The target is a mobile element protein from Marinobacterium, possibly one domain of it: MQFQINRQLELFRIQEDSHLIYRGDQNVIVLRYLQRRVAARPKQLRNHIRRVYLAIKSRDSEHLTGALIDLILVLHGRGRYLINRMLDQSKPLLQPAHLRLMRQVTDSGNIERLRTLSQGESVLSNGGMPLAVAL
The binder is a 78-residue minibinder, and its starting sequence is: MSLSKLGLTAAEAEKIFEIAGKIAEEYGETFLEAFFNSGDPAAQAAYEKKNKIVNAILEIMDAILEAEDDDDFDDDDD

Folding the sequences together gives this model.
């Protein structure tokens, strides 16, 4: 089996897939890929949205929390309807305290409490700087 | 500031984010339905149409974010 063919197929499925919904079975690998893409190009909103939906599909509450923090931070308190919709869809997987904080930040536009929140899967929060991928 | 290169004021950019969010609100239920009902052809067909629309909207929002913070945003490297 050609190693380059398999690598090209993997890259094609991940990079060329414009679907906001990931349908494959490699959830963990793709979540880490999207997390790294968000860290590298935070203003590319498609990857934030793909990350949120994949975390919901995977029932990964910790990653979902970090993904929502990063989405709220990149929008800088704007996009209330988009954020509140994502929160509504994430509600069953979020700790009530985190959901309340994210709604308060979204309603007020004051992102300072969220910017300093320590959460290991967030890559844009000052308190969530990834130790394993520092730099 | 950089919004003027797109022909937008700050107020117009905020309205675009609001409209995009309202569209994404409706489409988000379709997306989750497609996740959890993979055997439902109607859910999959609805998802395929709306996925293209939401991607186009997100590209517009990306362009606005880049225009606003192209010179002042420090999260990349300064």
């Amino acid at each position: 089996m050609q190693f380059q063919i398999n690598r090209q197929l993997e890259l094609f499925r991940i990079q060329e897939d414009s679907h906001l919904i990931y349908r494959g079975d490699q959830n963990v690998i793709v979540l880490r890929y999207l997390q790294r893409r968000v860290a590298a190009r935070p203003k590319q909103l498609r990857n934030h949205i793909r990350r949120v939906y994949l975390a919901i599909k995977s029932r990964d509450s910790e990653h979902l929390t970090g993904a929502l923090i990063d989405l709220i931070l990149v929008l800088h308190g704007r996009g209330r309807y988009l954020i509140n919709r994502m929160l509504d869809q994430s509600k069953p997987l979020l700790q009530p305290a985190h959901l309340r904080l994210m709604r308060q930040v979204t309603d007020s536009g004051n992102i300072e409490r969220l910017r300093t929140l320590s959460q290991g899967e967030s890559v844009l929060s000052n308190g969530g700087m990834p130790l394993a991928v520092a730099l | 500031m950089s919004l003027s290169k797109l022909g937008l004021t700050a107020a117009e950019a905020e309205k675009i984010f609001e409209i995009a969010g309202k569209i994404a609100e409706e489409y988000g239920e379709t997306f989750l339905e497609a996740f959890f009902n993979s055997g439902d052809p109607a859910a999959q067909a609805a998802y395929e149409k709306k996925n293209k629309i939401v991607n186009a909207i997100l590209e517009i929002m990306d362009a606005i974010l880049e225009a606003e913070d192209d010179d002042d945003f420090d999260d990349d490297d300064d």

The site on the target combines greasy and basic surface. Leu20, Ile21, Leu45, Ile49, Tyr53, Ile56, Leu75 and Leu82 offer hydrophobic contact, while Arg23, Lys43, Arg46, Arg78 and Arg85 bring positive charge. Two binder helices cover it. On the first, Phe31, Leu32 and Phe35 meet the target's Ile21 and Tyr53 region, and Glu29 forms a salt bridge with the target's Arg85. On the second, Tyr47, Asn51 and Asn55 hydrogen-bond around the target's Ser18 to Ile21 loop, Leu58, Met61 and Leu65 cover its Leu45, and Glu68 pairs with its Arg78. Both the structures and the binding outcomes described here are computed from models, not measured. Each mutant is compared with the current lead, which at first is the starting design.

The first mutant carries three substitutions: G21Y, Y47N and F73D. Together they appear to impair predicted binding to the target severely, so the current lead stays. In the lead, the binder's Gly21 only grazes the target's Tyr81 and Leu82, Tyr47 hydrogen-bonds to His19 and lies against His19, Ile21 and Arg23, and Phe73 has no lasting contact. The model does not place the mutant reliably, so its new contacts cannot be read. Y47N removes an aromatic ring from a busy position, which may contribute, but the three changes are not separated.

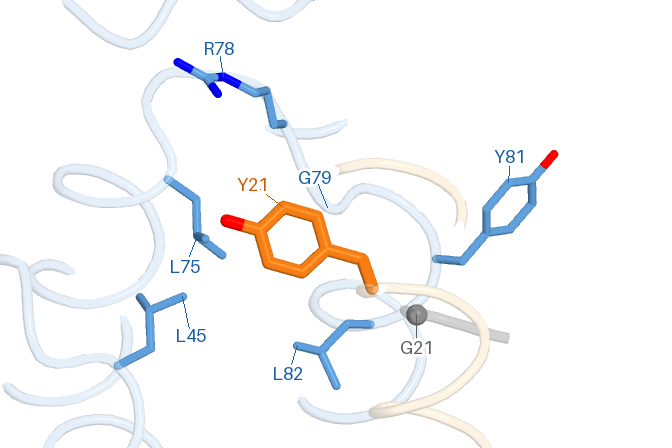
Close-up of G21Y, with the old side chain in gray, the new one in orange and the target's residues, including Tyr81 and Leu82, in blue. Throughout, dashed lines are the polar contacts of just the one model drawn; the text counts only contacts that most of the models share.

The next mutant pairs A24V with N55S. It shows essentially unchanged predicted binding, and the lead is kept. On the first helix, Val24 now sits against the target's Leu82, which Ala24 merely brushed. On the second, Asn55 hydrogen-bonds to the target's Ser18 backbone and to Arg46; the shorter Ser55 gives up both bonds. The binder's Glu25 gains a salt bridge with the target's Arg85. Gains and losses may offset one another, though the pair cannot say which matter.

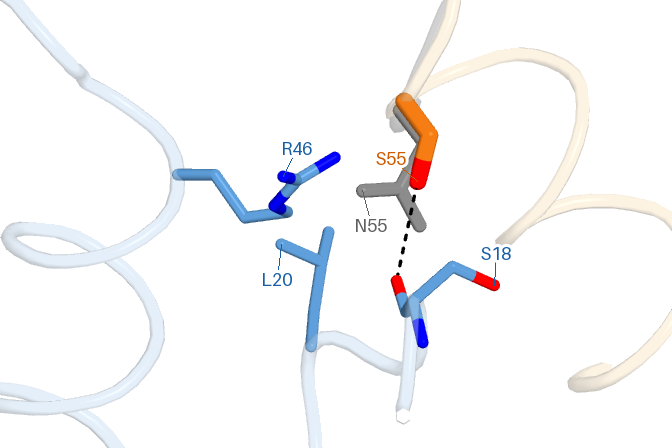
Close-up of N55S beside the target's Ser18, Leu20 and Arg46.

Position 55 changes again in a mutant that joins N55Y to M61V. Its engagement with the target likely fades, and by a large margin in the prediction; the lead does not change. Asn55 starts with its bonds to the target's Ser18 backbone and Arg46, and Met61 rests on the target's Leu45. Neither replacement has a trustworthy modelled position. Tyrosine is much bulkier than asparagine and may not fit here, but M61V changes at the same time and could share the blame.

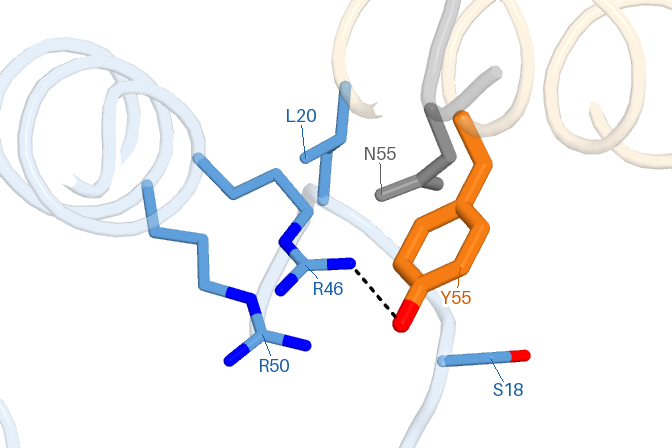
Close-up of N55Y near the target's Ser18, Leu20, Arg46 and Arg50.

Now G21S and E68L are made together. The pair appears to improve predicted binding to the target, and this mutant becomes the current lead. Ser21 hydrogen-bonds to the backbone of the target's Leu82, where Gly21 had no side chain to offer. At the far end of the second helix, Glu68 loses its salt bridge with the target's Arg78, and Leu68 lies against that arginine instead. The added polar contact and the added greasy surface could each help; the trial does not divide the credit.

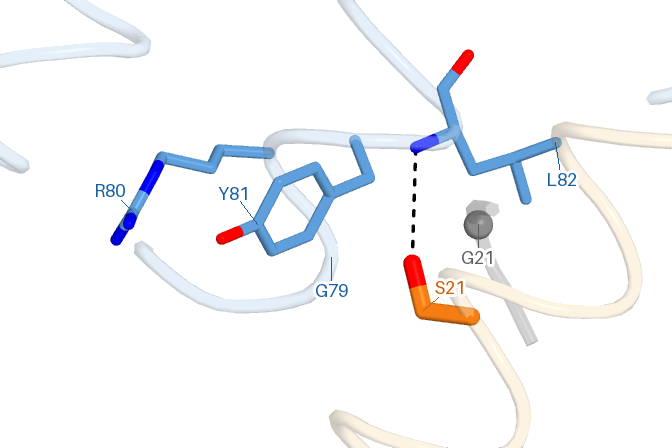
Close-up of G21S at the target's Gly79, Arg80, Tyr81 and Leu82.

The following mutant combines E14P and D62E. It shows reduced predicted binding to the target, so the lead remains. Glu14, on the first helix, touches the target's Arg78 and forms a salt bridge with it; Pro14 makes no lasting contact. Glu62 keeps every contact of Asp62, touching the target's Gln44 and Leu45 and bonding to the Leu45 backbone. Suspicion therefore falls on E14P, since proline lacks the charge and fits poorly within helices, but this is inference from a paired change.

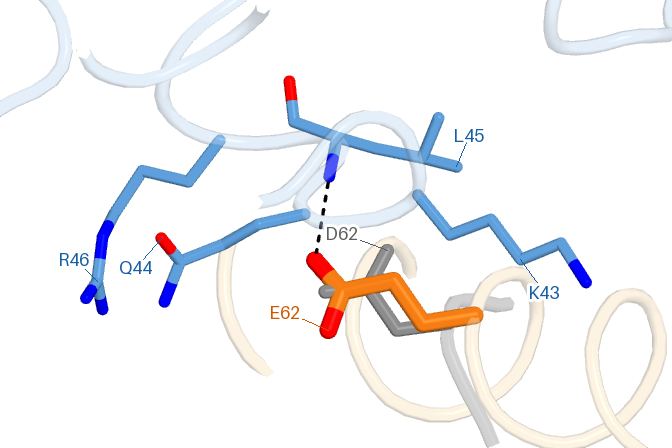
Close-up of D62E with the target's Lys43, Gln44, Leu45 and Arg46.

L65A is tested alone. Its engagement with the target likely fades, a plain loss in the prediction, and the lead stands. Leu65, on the second helix, lies across the target's Lys43, Leu45 and Arg78. Ala65 reaches none of them steadily, and the neighboring Leu58 also loses its contact with the target's Arg46. The likely reason is size: alanine is too small to fill the space leucine occupied.

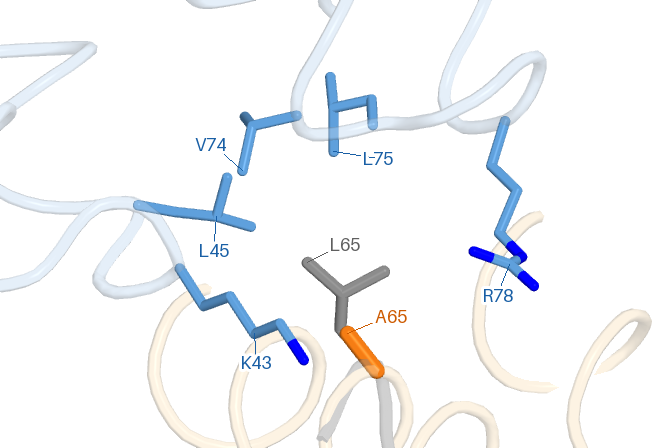
Close-up of L65A near the target's Lys43, Leu45, Val74, Leu75 and Arg78.

The next single substitution is E25A, on the first helix. It appears to improve predicted binding to the target, and it is carried forward as the current lead. Glu25 had a salt bridge with the target's Arg85 and contacts with Tyr81, Leu82 and Arg85. Ala25 gives up the bridge and the Leu82 contact, still sits against Tyr81 and Arg85, and bonds to Arg85 through its own backbone. A lost salt bridge would not suggest a gain. Perhaps the smaller, uncharged residue suits this close spot better, but the contacts do not settle it.

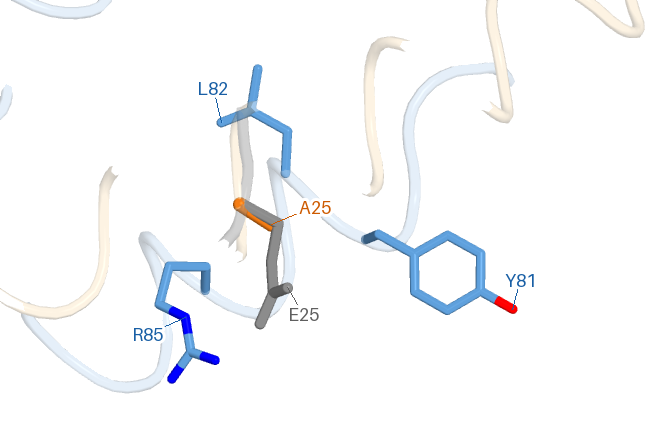
Close-up of E25A at the target's Tyr81, Leu82 and Arg85.

S21Q follows. This mutant shows unchanged predicted binding to the target, and the lead is retained. Ser21 bonds to the backbone of the target's Gly79 and Leu82. The longer Gln21 bonds instead to the backbone of Tyr81 and Leu82, and touches Gly79 and Tyr81. Both side chains are polar and both find backbone partners, which may be why the swap is neutral.

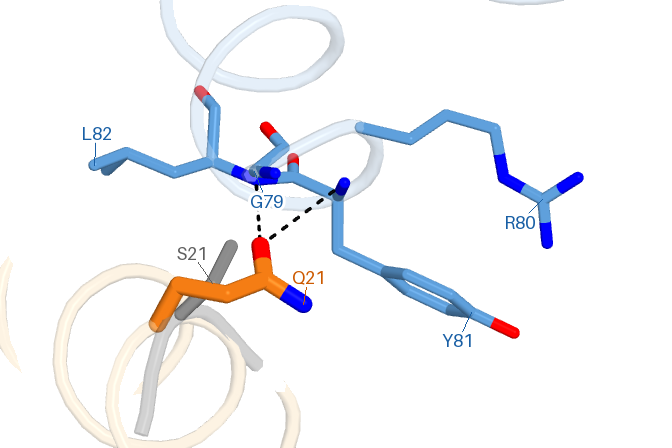
Close-up of S21Q beside the target's Gly79, Arg80, Tyr81 and Leu82.

S38W places a large aromatic residue in the loop between the binder's helices. The mutant's engagement with the target likely remains steady, and the lead is unchanged. Ser38 only grazes the target's Arg23, whereas Trp38 lies against it. Yet two hydrogen bonds to the same arginine disappear, one from the backbone of Ala34 and one from Gln44. The new contact probably does no more than replace the old ones.

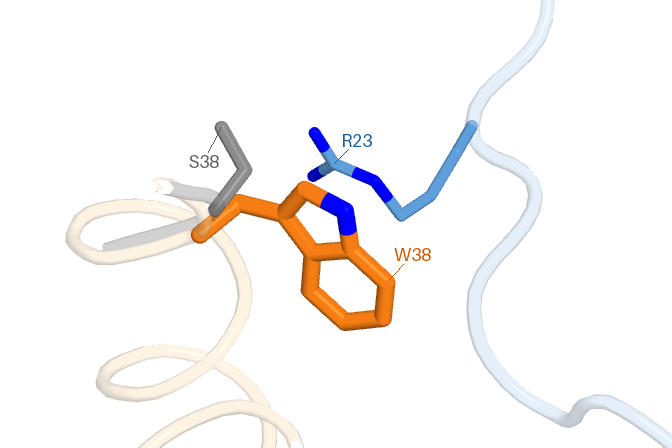
Close-up of S38W at the target's Arg23.

E48D shortens an acidic side chain on the second helix. It appears to have no effect on predicted binding to the target, so the lead stays. Glu48 makes only slight contact with the target's His19, and Asp48 does the same. The charge is kept and little contact was at stake, so a neutral result is unsurprising.

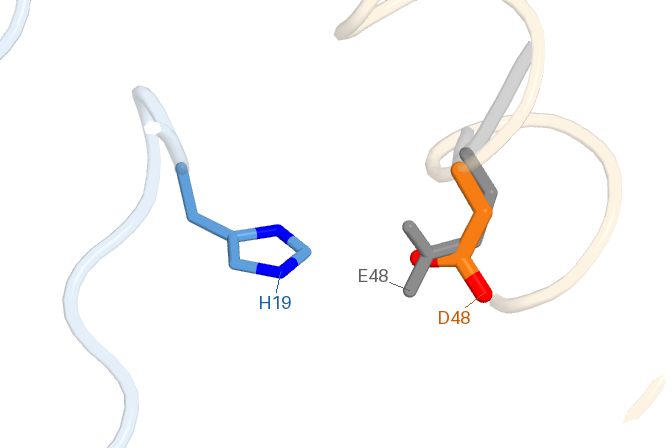
Close-up of E48D near the target's His19.

Three substitutions come next: S21Q, L32F and N55E. The mutant shows reduced predicted binding to the target, and the lead is not replaced. S21Q was neutral by itself in this same lead, so the loss more likely involves L32F, N55E or the combination. Phe32 keeps Leu32's contacts with the target's Tyr53 and Gln89 and adds Ile56. Glu55 touches Ser18 but loses Asn55's hydrogen bond to that residue's backbone. That lost bond is not a full explanation, because N55S lost it too without a predicted penalty, albeit alongside A24V.

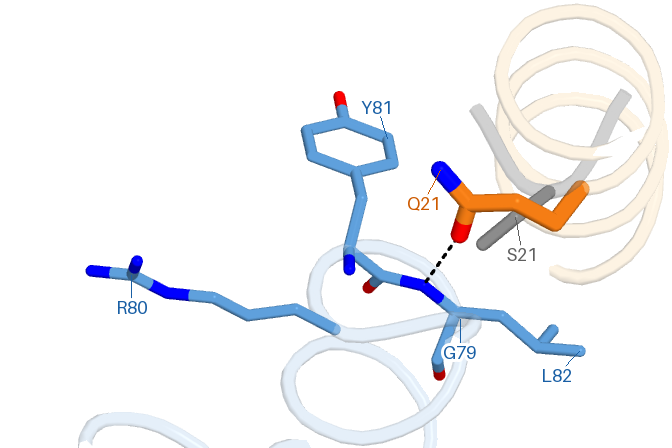
Close-up of S21Q, from the mutant that also carries L32F and N55E, with the target's Gly79, Arg80, Tyr81 and Leu82.

Another triple mutant carries F17W, L32V and L65Q. Its engagement with the target likely fades, a plain predicted loss, and the lead holds. Trp17 keeps the contacts of Phe17 with the target's Leu75 and Arg78 and adds Gly79. Val32 keeps Tyr53 but loses Gln89. Gln65 gives up leucine's contact with Lys43 and only skims Arg78. L65A was harmful alone, so L65Q is a reasonable suspect, its polar side chain being a poor stand-in for a greasy one, though the other two changes are not cleared.

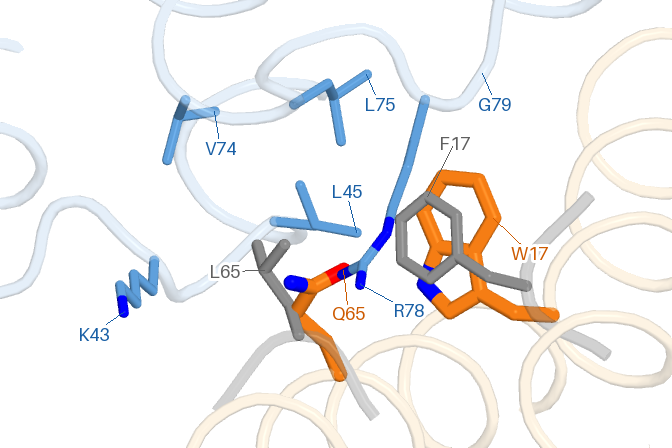
Close-up of F17W and L65Q near the target's Lys43, Leu45, Val74, Leu75, Arg78 and Gly79.

Y47F removes a single hydroxyl group from the second helix. It appears to impair predicted binding to the target, and the lead is kept. Tyr47 hydrogen-bonds to the target's His19 and to the backbone of Ile21. Phe47 still lies against His19 and Ile21, and adds Arg23, but it cannot make either bond. Losing that polar group is the likely cause in this design.

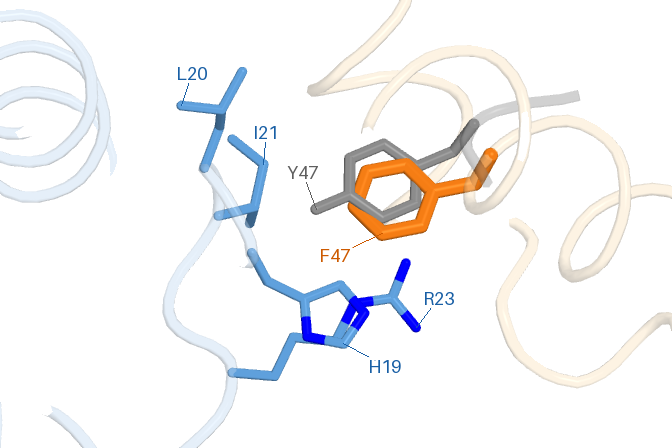
Close-up of Y47F with the target's His19, Leu20, Ile21 and Arg23.

The next mutant brings together G28A, E29K and D62S. It shows improved predicted binding to the target and becomes the current lead. Ala28 keeps a backbone hydrogen bond to the target's Gln89 but loses the one to Tyr53. Lys29 still touches Arg85, without the salt bridge that Glu29 made. Ser62 drops Asp62's contacts with Gln44 and Leu45, yet bonds to the backbone of both Lys43 and Leu45. That extra bond may help, but the three changes arrive together and none can claim the gain.

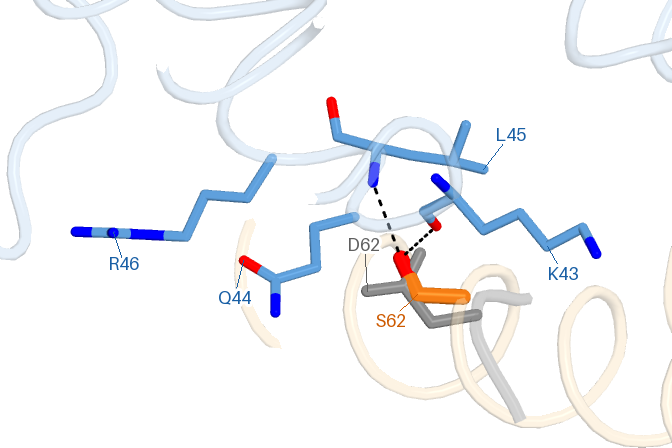
Close-up of D62S beside the target's Lys43, Gln44, Leu45 and Arg46.

D69E lengthens an acid near the end of the second helix. The mutant's engagement with the target likely remains steady, and the lead does not move. Asp69 touches the target's Lys43 and forms a salt bridge with it; Glu69 keeps the touch but not the bridge. Elsewhere, Glu26 gains a salt bridge with the target's Arg85. The acidic character is preserved, which may explain the small effect.

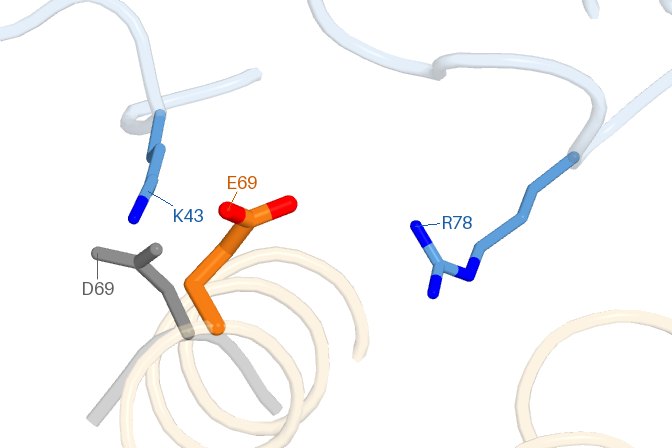
Close-up of D69E near the target's Lys43 and Arg78.

E26R reverses a charge on the first helix. It appears to have no effect on predicted binding to the target, so the lead stays. Glu26 merely skims the target's Arg85, and Arg26 makes no lasting contact, as might be expected between two positive residues. Little was invested at this position, so little is lost.

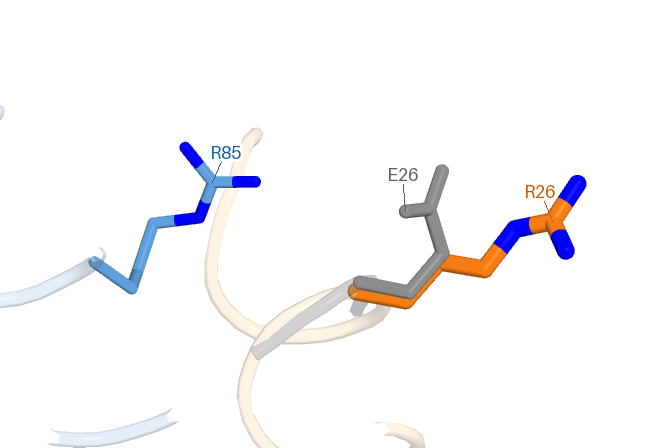
Close-up of E26R at the target's Arg85.

L58I and E66D are then combined. The mutant shows unchanged predicted binding to the target, and the lead is retained. Ile58 keeps Leu58's contacts with the target's Arg46 and Ile49, trading Leu20 for Leu45. Asp66 gains a salt bridge with Lys43, which Glu66 only touched. Meanwhile Tyr47 loses its bond to His19, and Asn51 its bond to the Ser18 backbone. Both substitutions preserve the type of side chain, which fits a neutral result.

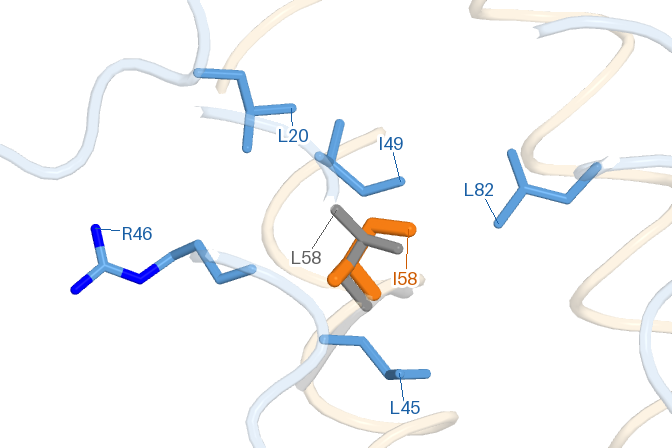
Close-up of L58I with the target's Leu20, Leu45, Arg46, Ile49 and Leu82.

K29E restores the glutamate at position 29 while leaving Ala28 and Ser62 in place. Its engagement with the target likely remains steady, and the lead stands. Both Lys29 and Glu29 touch the target's Arg85, and Glu29 adds a backbone hydrogen bond to Gln89. Since either charge is predicted to serve equally well here, E29K is unlikely to account for the earlier gain on its own.

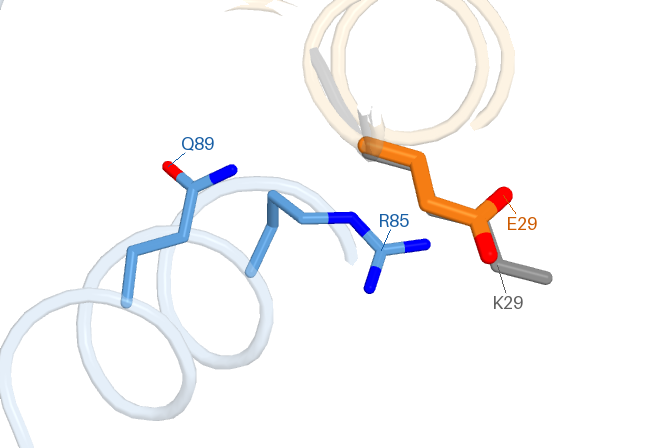
Close-up of K29E at the target's Arg85 and Gln89.

Finally, Y47F returns, now with N51S. The pair appears to have no effect on predicted binding to the target, and the lead is unchanged. Phe47 keeps contact with the target's Ile21 but loses His19 altogether, and Ser51 only grazes Ser18, His19 and Leu20, where Asn51 bonded to the backbone of Ser18 and Leu20. Glu48 gains a hydrogen bond to His19. So many lost bonds would suggest a penalty, and the contacts do not explain why none is predicted.

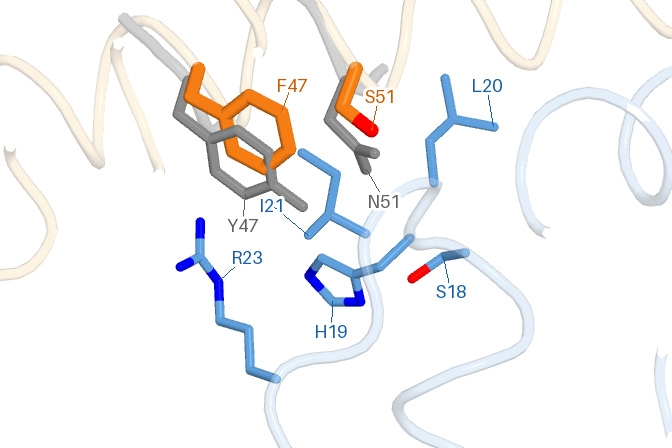
Close-up of Y47F and N51S around the target's Ser18, His19, Leu20, Ile21 and Arg23.

The overall best design is therefore the mutant that introduced G28A, E29K and D62S, built on G21S, E68L and E25A. It is predicted to bind far better than the starting design, through an interface modelled with confidence. Its sequence is: MSLSKLGLTAAEAEKIFEIASKIAAEYAKTFLEAFFNSGDPAAQAAYEKKNKIVNAILEIMSAILEALDDDDFDDDDD

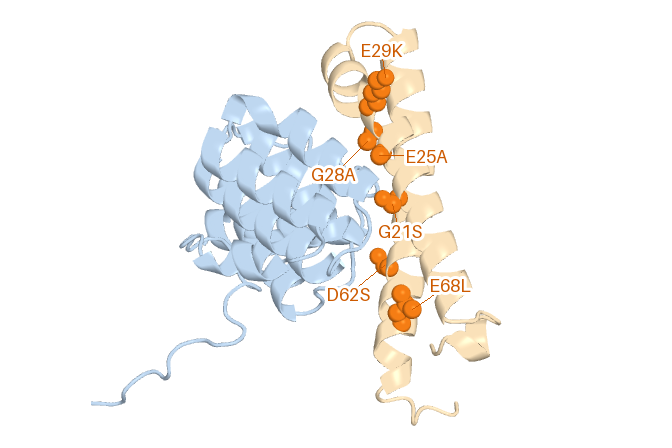
The whole final complex, with the target in pale blue, the binder in pale orange and the side chains that differ from the start as orange spheres.

What the predictions favor for this target is a greasy core with well-placed polar contacts around it. The clearest lesson is at position 65, which wants a leucine against the target's Lys43, Leu45 and Arg78: alanine alone is harmful, and glutamine appears in a losing triple. Position 25 favors a small alanine over glutamate beside Tyr81 and Arg85, even at the cost of a salt bridge. Nearby, position 21 accepts serine or glutamine, both able to bond to the target's backbone. Serine there and leucine at 68 arrived in one gain, so their shares remain unknown, as do those of Ala28 and Ser62.

Position 47 is best kept as tyrosine, facing His19 and Ile21, although phenylalanine hurts in one design and not in a later one alongside N51S. Asparagine at 55 and leucine at 32 are sensible to keep, since several replacements there occur in losing combinations, none of them isolated. Charge needs judgment rather than quantity. The target's arginines and lysine invite acids, yet losing a salt bridge at 25 accompanies a gain, and position 29 takes either charge. Positions 26, 38, 48 and 69 tolerate the changes tried and offer little leverage. The things to avoid are shrinking Leu65, placing proline at 14 within the first helix, and putting bulky tyrosine at 21 or 55, with the caution that the last three were only seen in company with other changes.